The target is an Arm DNA-binding domain-containing protein from Pseudoalteromonas.

Target sequence: MASIKVKLTESILKNIPLEITKINDTEISGFYLNVGKPNKEGKRSQVYYLYYRLGGRGSRERRLALGSSSVITVSEARQLAKQYIGDVSRGIDVFYKRKKLR

Starting nanobody, numbered sequentially along the chain like the target: EVQLQASGGGLVQPGGSLRLSCAASGIDIIFYSMSWYRQAPGKQREVVATIKPDGSINYQDSVEGRFTISRDMAKNTVYLQMNSLKPEDTAVYFCNAQLANNPRTQYWGQGTQVTVSS

Structure prediction before any mutation:
Amino acid sequence: MASIKVKLTESILKNIPLEITKINDTEISGFYLNVGKPNKEGKRSQVYYLYYRLGGRGSRERRLALGSSSVITVSEARQLAKQYIGDVSRGIDVFYKRKKLR
Amino acid sequence: EVQLQASGGGLVQPGGSLRLSCAASGIDIIFYSMSWYRQAPGKQREVVATIKPDGSINYQDSVEGRFTISRDMAKNTVYLQMNSLKPEDTAVYFCNAQLANNPRTQYWGQGTQVTVSS
Repeated sequence: MASIKVKLTESILKNIPLEITKINDTEISGFYLNVGKPNKEGKRSQVYYLYYRLGGRGSRERRLALGSSSVITVSEARQLAKQYIGDVSRGIDVFYKRKKLR
Repeated sequence: EVQLQASGGGLVQPGGSLRLSCAASGIDIIFYSMSWYRQAPGKQREVVATIKPDGSINYQDSVEGRFTISRDMAKNTVYLQMNSLKPEDTAVYFCNAQLANNPRTQYWGQGTQVTVSS
């Protein structure tokens, strides 16, 4: 199981080596792609996430799913990540905000 | 099939310059730590320069400031620009691709000879 750090782009999604399960974006801290194991048909799930902490020492950690690469583009996922980071920097726990809107 | 094709070696006078190229096929170099190694006769192979997937670079102390590693993603190629060459830079140069944190997944190119002499 391996993770790497590289700028997430549409072009890198098609040939991700099997050993890589997480790709951390170089532009936005905490923004990453999670890549699942191949299913019976050889396909791998690809889901964008945002990881962040609320507060200081002993802070709560959040892993917020932003969407599958089959549904949203990397640009759309990056824009969502920027929006949520802005909310977090203003002290808003976007996990609860998003949960209530569901 | 993965191939790393190194080229650009040659004979050059002290103070001269060469540019080595390593064209990759069968892998996308963005996922790999790409390195140049060199081996002089009778010596162990040693790492000269590395560029990681995130773009961070490390050089051997003896070449820092004189050598520059770079990548061209469109050409899937890694370069080593070697300036201010010295006789002690004489060696066979090899390119290497290693998947981060997994030494079992690595590939070697064939060497290209660099000779620095008067």

Nothing here has been measured in the laboratory: the structures and all effects on binding are computed predictions.

## Variant 1: positions 30, 32, 99 and 101

The nanobody takes lysine in place of Ile30 and phenylalanine in place of Tyr32 in CDR1, with phenylalanine in place of Leu99 and serine in place of Asn101 in CDR3. Predicted binding is much weaker, and the variant has no reliable placement on the target.

In the starting design, Ile30 lies against the target's Val6 and Ile12, and Leu99 against its Pro17, Glu19 and Ile20. The other two residues only graze the surface. A charge on the first patch or a bulky ring on the second could be costly, but the four changes cannot be separated. The start remains the working design.

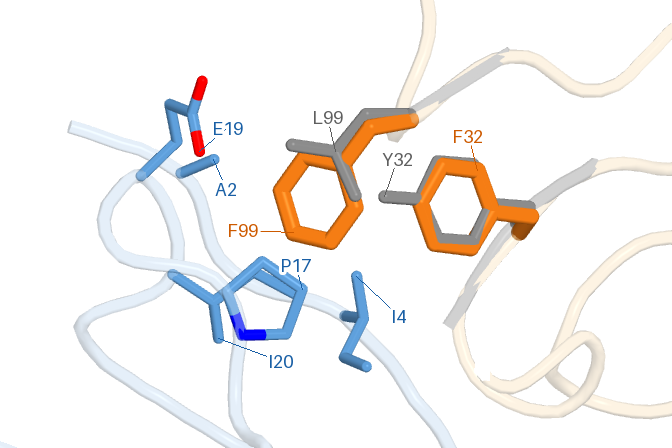
Phenylalanines in place of Leu99 and Tyr32, laid onto the earlier pose near target Ala2, Ile4, Pro17, Glu19 and Ile20, with old side chains gray, new ones orange and target residues blue. In every panel, a dashed line is a polar contact in that particular model; the text counts only contacts that most of the models share.

## Variant 2: positions 31, 32, 99 and 101

This variant has leucine in place of both Phe31 and Tyr32, isoleucine in place of Leu99 and arginine in place of Asn101. It is predicted to bind far more weakly, with no dependable bound structure, and is set aside.

The nanobody's Phe31 has the broadest reach in the starting interface, touching the target's Ile4, Ile12, Asn15, Ile16, Pro17 and Ile20. Leucine is hydrophobic too, but may be too small to span that largely nonpolar site. The other three changes could also contribute.

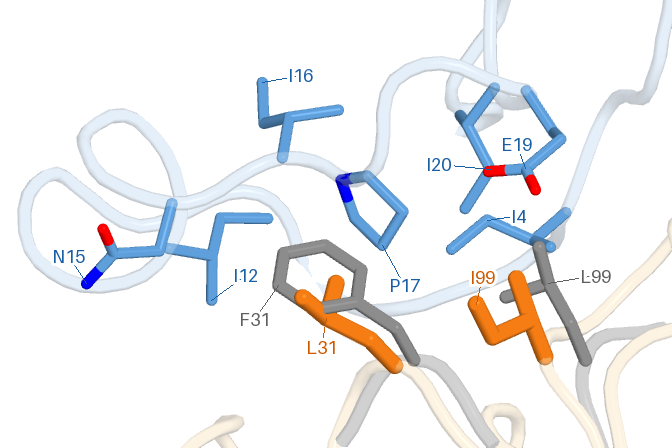
Leucine in place of Phe31 and isoleucine in place of Leu99, overlaid on the earlier pose beside target Ile4, Ile12, Asn15, Ile16, Pro17, Glu19 and Ile20.

## Variant 3: positions 30, 31, 32 and 54

CDR1 receives alanine in place of Ile30, serine in place of Phe31 and leucine in place of Tyr32, while CDR2 receives methionine in place of Asp54. Predicted binding is much weaker, and no trustworthy pose emerges.

Alanine and serine strip away most of the hydrophobic surface that CDR1 offers the target, a plausible cause. The nanobody's Asp54 rests on the target's Lys5 and shares a backbone-to-backbone hydrogen bond with it. Methionine could in principle keep that bond, but its own effect is unknown. The working design is still the start.

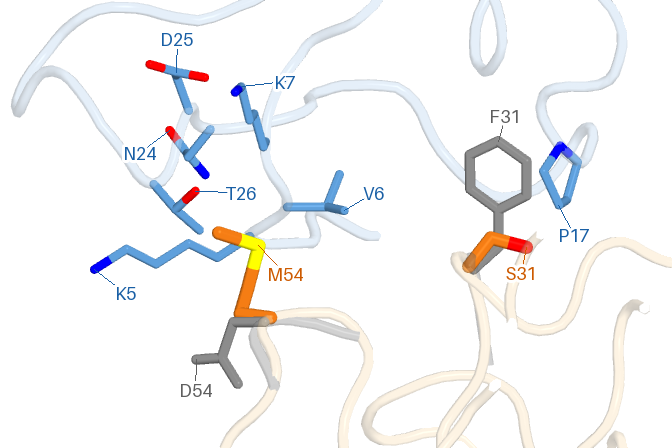
Serine in place of Phe31 and methionine in place of Asp54, superimposed on the earlier pose with target Lys5, Val6, Lys7, Pro17, Asn24, Asp25 and Thr26.

## Variant 4: position 105

With asparagine in place of Thr105 in CDR3, the nanobody is predicted to bind more tightly. This becomes the working design.

Both side chains can donate a hydrogen bond, and both residues make one to Glu19 in a target loop. The only other difference is that the nanobody's Phe31 loses touch with the target's Ile20, so the contacts do not explain the gain.

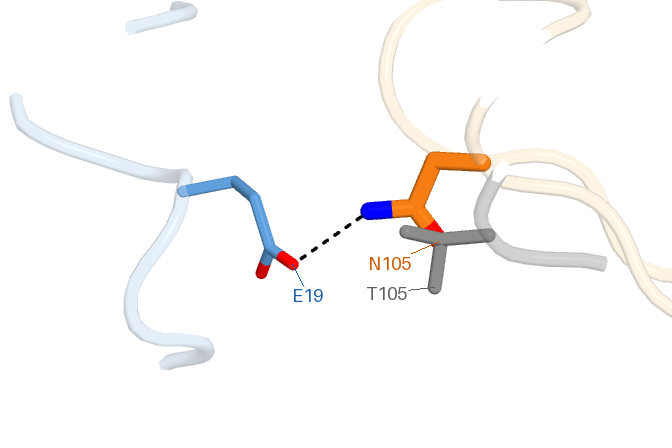
Asparagine in place of Thr105, beside target Glu19.

## Variant 5: position 53

Threonine in place of Pro53 in CDR2 makes predicted binding stronger, and the change is carried forward.

Proline only brushes Lys5 and Val6 on a target strand, and it has no hydrogen-bond donor. Threonine forms a hydrogen bond to the backbone of that Lys5, next to the one from the nanobody's Asp54. This second tie to the strand probably accounts for the improvement. The nanobody's Phe31 also regains the target's Ile20.

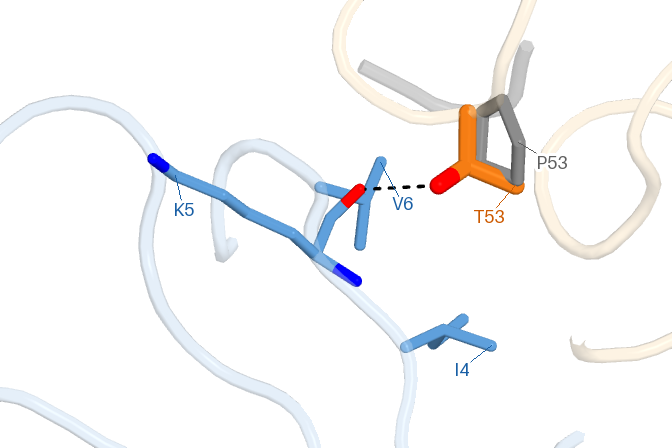
Threonine in place of Pro53, with target Ile4, Lys5 and Val6.

## Variant 6: positions 98, 99, 101 and 105

CDR3 now takes glutamate in place of Gln98, isoleucine in place of Leu99, serine in place of Asn101 and threonine in place of Asn105. The variant is predicted to bind more tightly, and all four changes enter the working design.

Position 98 has no lasting contact before or after, and Ile99 covers the same target residues as leucine: Pro17, Glu19 and Ile20. Ser101 meets the target's Glu19, where asparagine had no steady partner, and the restored Thr105 lies against that glutamate as well as hydrogen bonding to it. Elsewhere, the nanobody's Tyr32 settles on the target's Pro17, and its Thr53 on the target's Ile4. The whole interface seems to seat more closely, though this variant cannot say which change is responsible.

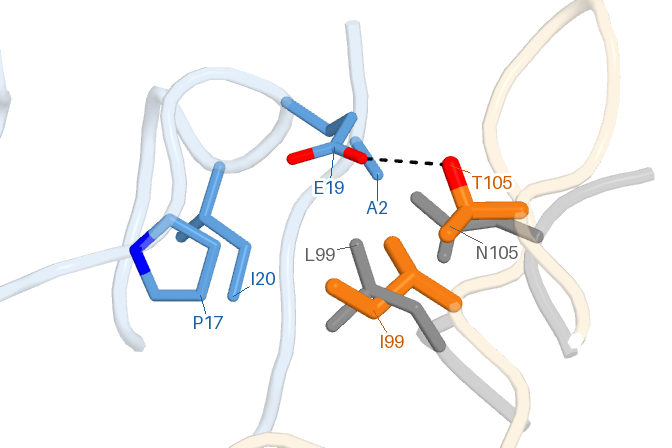
Isoleucine in place of Leu99 and threonine in place of Asn105, near target Ala2, Pro17, Glu19 and Ile20.

## Variant 7: positions 53, 99, 100 and 101

Here the nanobody has proline in place of Thr53, leucine in place of Ile99, glycine in place of Ala100 and asparagine in place of Ser101. Predicted binding is far weaker, so the working design stands.

Proline gives up the hydrogen bond to the target's Lys5 and the contact with its Ile4. The nanobody's Asn101 leaves the target's Glu19, and its Tyr32 comes off the target's Pro17. Leu99 keeps the same partners, and position 100 is marginal either way. The losses are spread across all three CDRs, and no single change can be blamed.

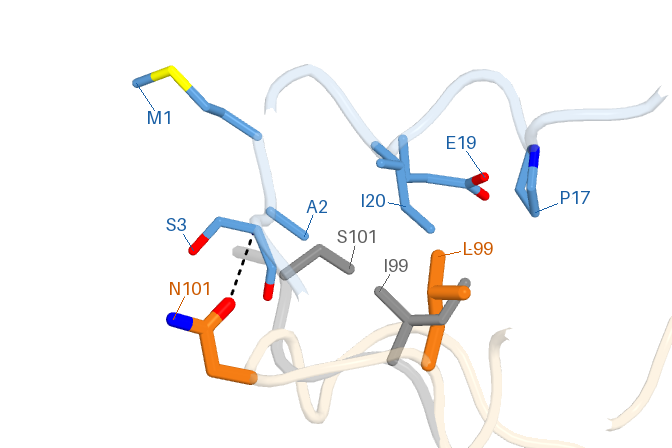
Leucine in place of Ile99 and asparagine in place of Ser101, with target Met1, Ala2, Ser3, Pro17, Glu19 and Ile20.

## Variant 8: position 101

Putting methionine in place of Ser101 gives weaker predicted binding, and serine stays.

Methionine still lies against the target's Glu19, so no lost contact explains the result. A small polar side chain may simply be a better neighbour for an acidic residue than a long nonpolar one.

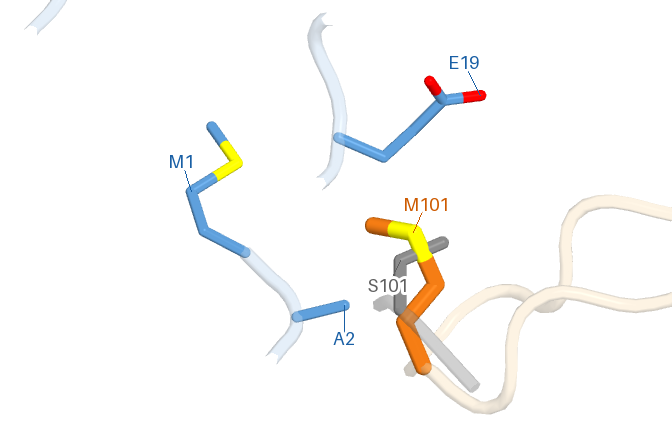
Methionine in place of Ser101, near target Met1, Ala2 and Glu19.

## Variant 9: position 53

A variant with alanine in place of Thr53 is predicted to bind more weakly and is not kept.

Alanine loses both the hydrogen bond to the target's Lys5 backbone and the contact with its Ile4, merely skimming its Lys5 and Val6 as proline did. Removing proline is apparently not enough. Threonine's hydroxyl and methyl groups seem well matched to a strand that presents polar backbone beside a hydrophobic side chain.

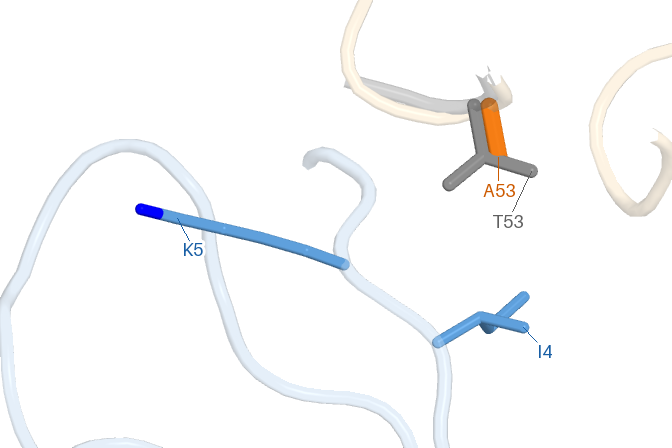
Alanine in place of Thr53, beside target Ile4 and Lys5.

## Variant 10: position 99

The only change is leucine in place of Ile99. Predicted binding is much weaker, and the working design keeps isoleucine.

Leucine holds on to the target's Glu19 and Ile20 but loses its Pro17. The nanobody's Tyr32, Thr53 and Ser101 also slip off the target's Pro17, Ile4 and Glu19, respectively, the very contacts they gained in variant 6. The two side chains are isomers, so shape is the likely issue: branching close to the backbone may help seat CDR3 and the loops around it. Leucine does reach Pro17 in earlier designs, which suggests that the wider fit matters more than that one contact.

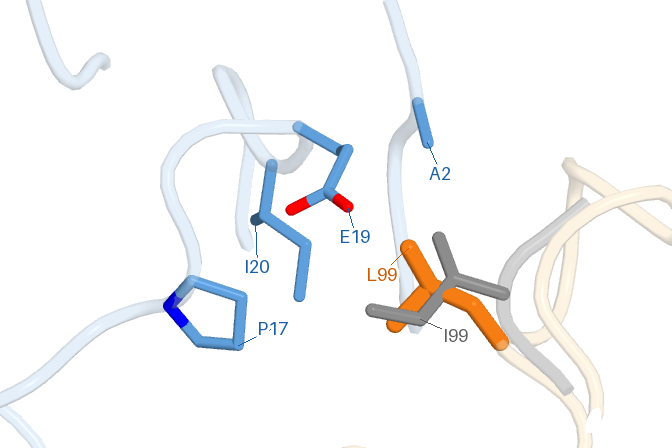
Leucine in place of Ile99, with target Ala2, Pro17, Glu19 and Ile20.

## Variant 11: position 101

With phenylalanine in place of Ser101, the nanobody is predicted to bind far more weakly. Serine is retained.

The ring leaves the target's Glu19 and lies on its Met1 and Ala2 instead, and these contacts at the chain's tip do not appear to compensate. Together with the methionine result, this suggests that large hydrophobic side chains suit the position poorly.

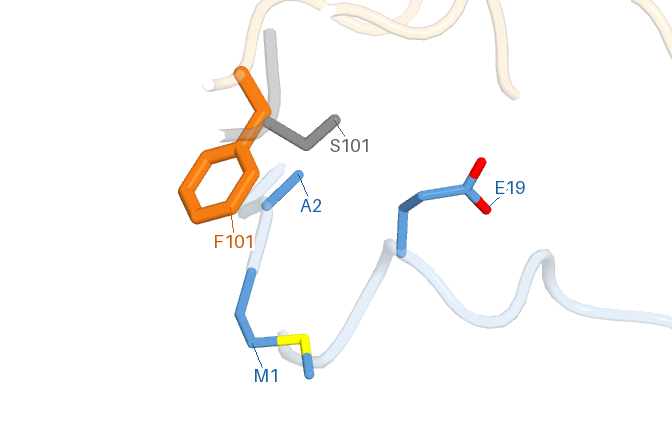
Phenylalanine in place of Ser101, near target Met1, Ala2 and Glu19.

## Variant 12: position 100

Leucine in place of Ala100 leaves predicted binding essentially unchanged, so the working design keeps alanine.

Alanine just grazes the target's Ala2, and leucine does little more, skimming its Met1 and Ala2. This part of CDR3 seems to lie at the rim of the interface, where extra hydrophobic bulk finds little to bury.

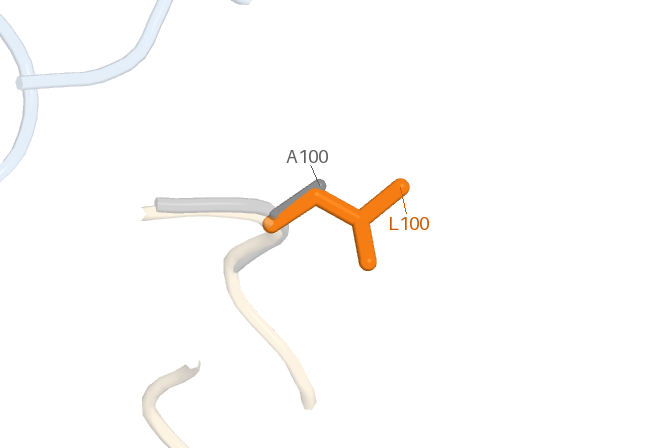
Leucine in place of Ala100, with no target residue close enough to be drawn.

## Variant 13: position 31

This variant has isoleucine in place of Phe31. Its predicted binding is much weaker, with no credible pose, and it is dropped.

In the working design, the ring touches the target's Ile4 on a strand, Ile12 on a helix, and Ile16, Pro17 and Ile20 in a loop. Because the change comes alone, it indicates that hydrophobicity is not sufficient here. A broad, flat ring is probably needed to bridge these elements, which also fits the earlier variants carrying leucine or serine at this position.

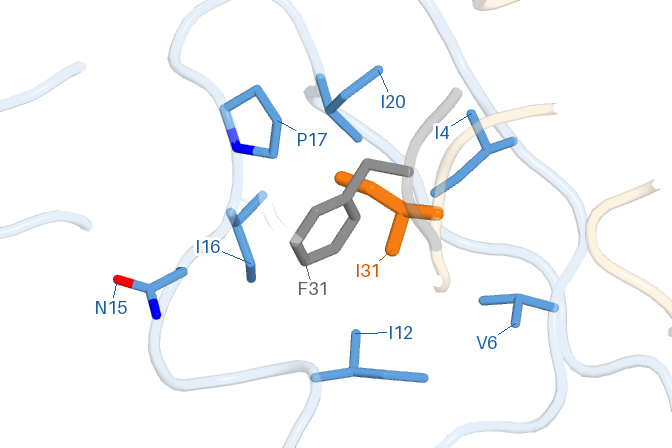
Isoleucine in place of Phe31, among target Ile4, Val6, Ile12, Asn15, Ile16, Pro17 and Ile20.

## Variant 14: position 53

Predicted binding with glutamate in place of Thr53 is far weaker, and threonine stays.

Glutamate still touches the target's Ile4 but loses the hydrogen bond to its Lys5 backbone, while the nanobody's Ile30 parts from the target's Val6. A carboxylate cannot donate a hydrogen bond as a hydroxyl can, and it forms no salt bridge with the nearby lysine. Holding a longer, charged side chain against a hydrophobic one may explain why the cost exceeds that of alanine.

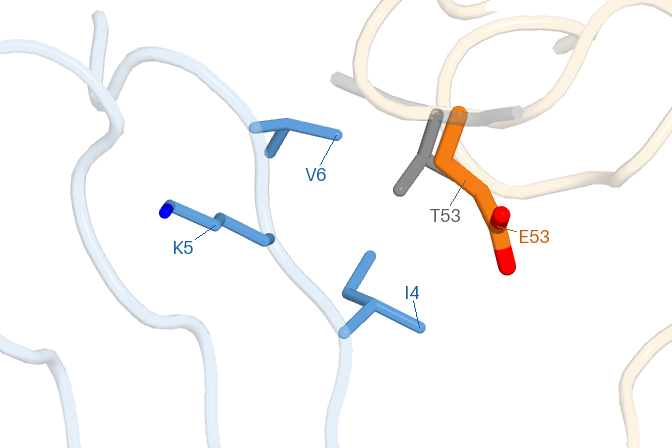
Glutamate in place of Thr53, with target Ile4, Lys5 and Val6.

## Variant 15: positions 31, 53, 100 and 102

The changes are isoleucine in place of Phe31, leucine in place of Thr53, serine in place of Ala100 and histidine in place of Asn102. The variant is predicted to bind much more weakly and cannot be placed with confidence. None is carried forward.

Isoleucine at position 31 has the same effect by itself, so little can be learned about the others. Leucine lacks the hydroxyl of Thr53, while the nanobody's Ala100 and Asn102 only brush the target's Ala2 and Met1 to begin with.

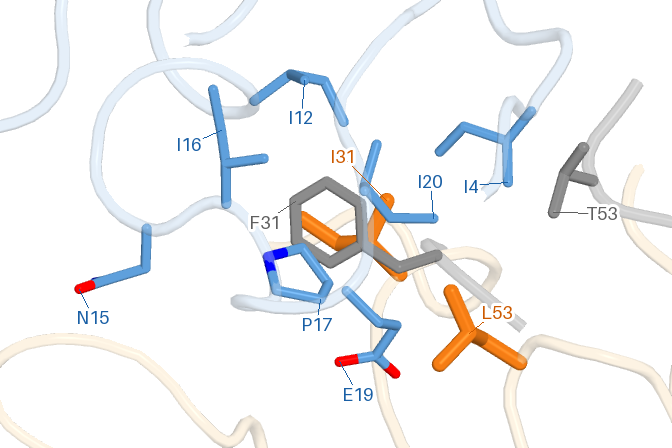
Isoleucine in place of Phe31 and leucine in place of Thr53, near target Ile4, Ile12, Asn15, Ile16, Pro17, Glu19 and Ile20.

## Variant 16: position 32

Leucine in place of Tyr32 makes predicted binding much weaker, and the tyrosine is kept.

Tyrosine rests on the target's Pro17, a common pairing of an aromatic ring with a proline ring. Leucine finds no stable contact, and the nanobody's Ile27 meets that proline instead. The nanobody's Thr53, Ile99 and Ser101 also lose the target's Ile4, Ile20 and Glu19, respectively. Tyr32 therefore seems to help position the whole binding surface, and its loss may have contributed in variants 2 and 3.

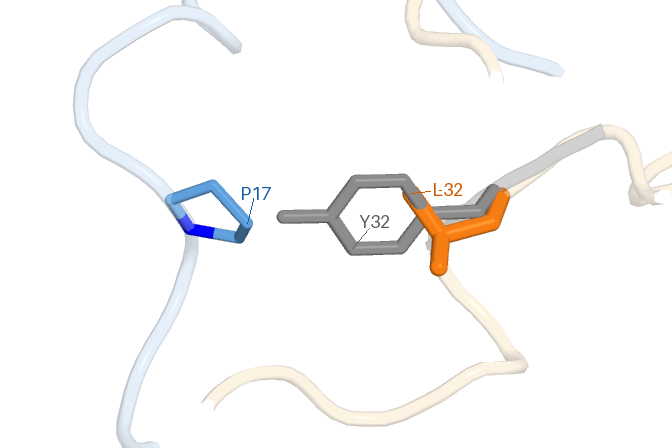
Leucine in place of Tyr32, beside target Pro17.

## Variant 17: position 30

With tyrosine in place of Ile30, the nanobody is predicted to bind more weakly, and isoleucine is retained.

Tyrosine keeps the contacts with the target's Val6 and Ile12 and adds a hydrogen bond to the backbone of its Lys7. The nanobody's Thr53, however, loses the target's Ile4. The larger ring may shift the neighbouring CDR2 enough to outweigh the added bond.

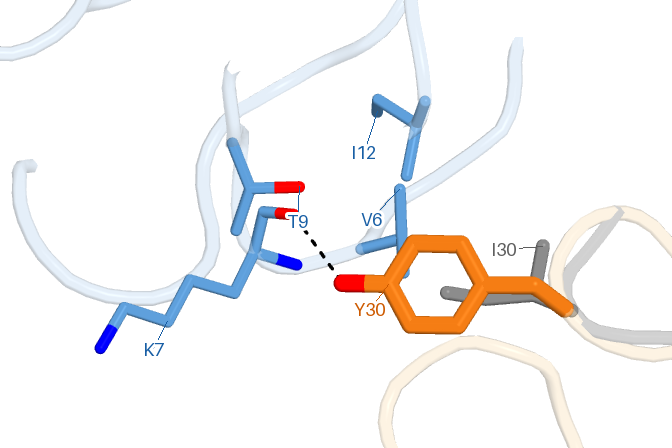
Tyrosine in place of Ile30, with target Val6, Lys7, Thr9 and Ile12.

## What the target wants

The best design overall is variant 6, which has a confidently modelled interface and is predicted to bind much more tightly than the start. It differs from the start at Thr53, Glu98, Ile99 and Ser101.

Final sequence: EVQLQASGGGLVQPGGSLRLSCAASGIDIIFYSMSWYRQAPGKQREVVATIKTDGSINYQDSVEGRFTISRDMAKNTVYLQMNSLKPEDTAVYFCNAEIASNPRTQYWGQGTQVTVSS

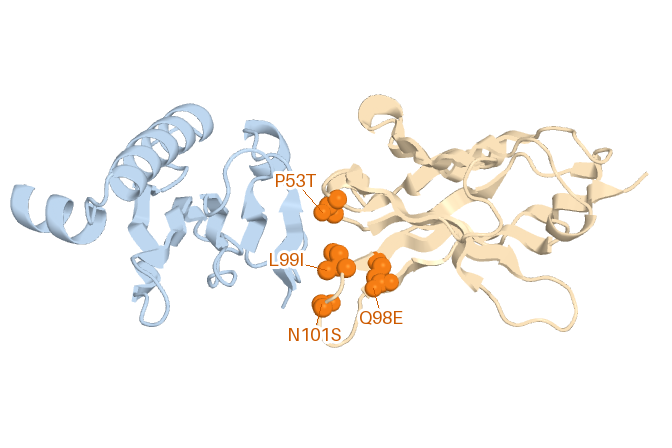
The whole final complex, with the target pale blue, the nanobody pale orange and the side chains that differ from the start as orange spheres.

The predictions favor a CDR1 with Phe31 spanning the target's hydrophobic cluster of Ile4, Ile12, Ile16, Pro17 and Ile20. Beside it, they favor aromatic Tyr32 on the target's Pro17 and compact, aliphatic Ile30 on its Val6 and Ile12. In CDR2, they favor the small hydrogen-bond donor Thr53, which joins Asp54 in holding the backbone of the target's Lys5. The side chain of Asp54 is never tested alone.

In CDR3, the preference is for beta-branched Ile99 against the target's Pro17, Glu19 and Ile20, with small, polar Ser101 and a donor at position 105 next to that glutamate. Both threonine and asparagine supply the bond at 105. The nanobody's position 100 tolerates leucine without benefit, and its Glu98 has no demonstrated role.

The predictions argue against replacing the rings at nanobody positions 31 and 32 with aliphatic side chains, and against tyrosine at 30, proline, alanine or glutamate at 53, leucine at 99, and large hydrophobic residues at 101.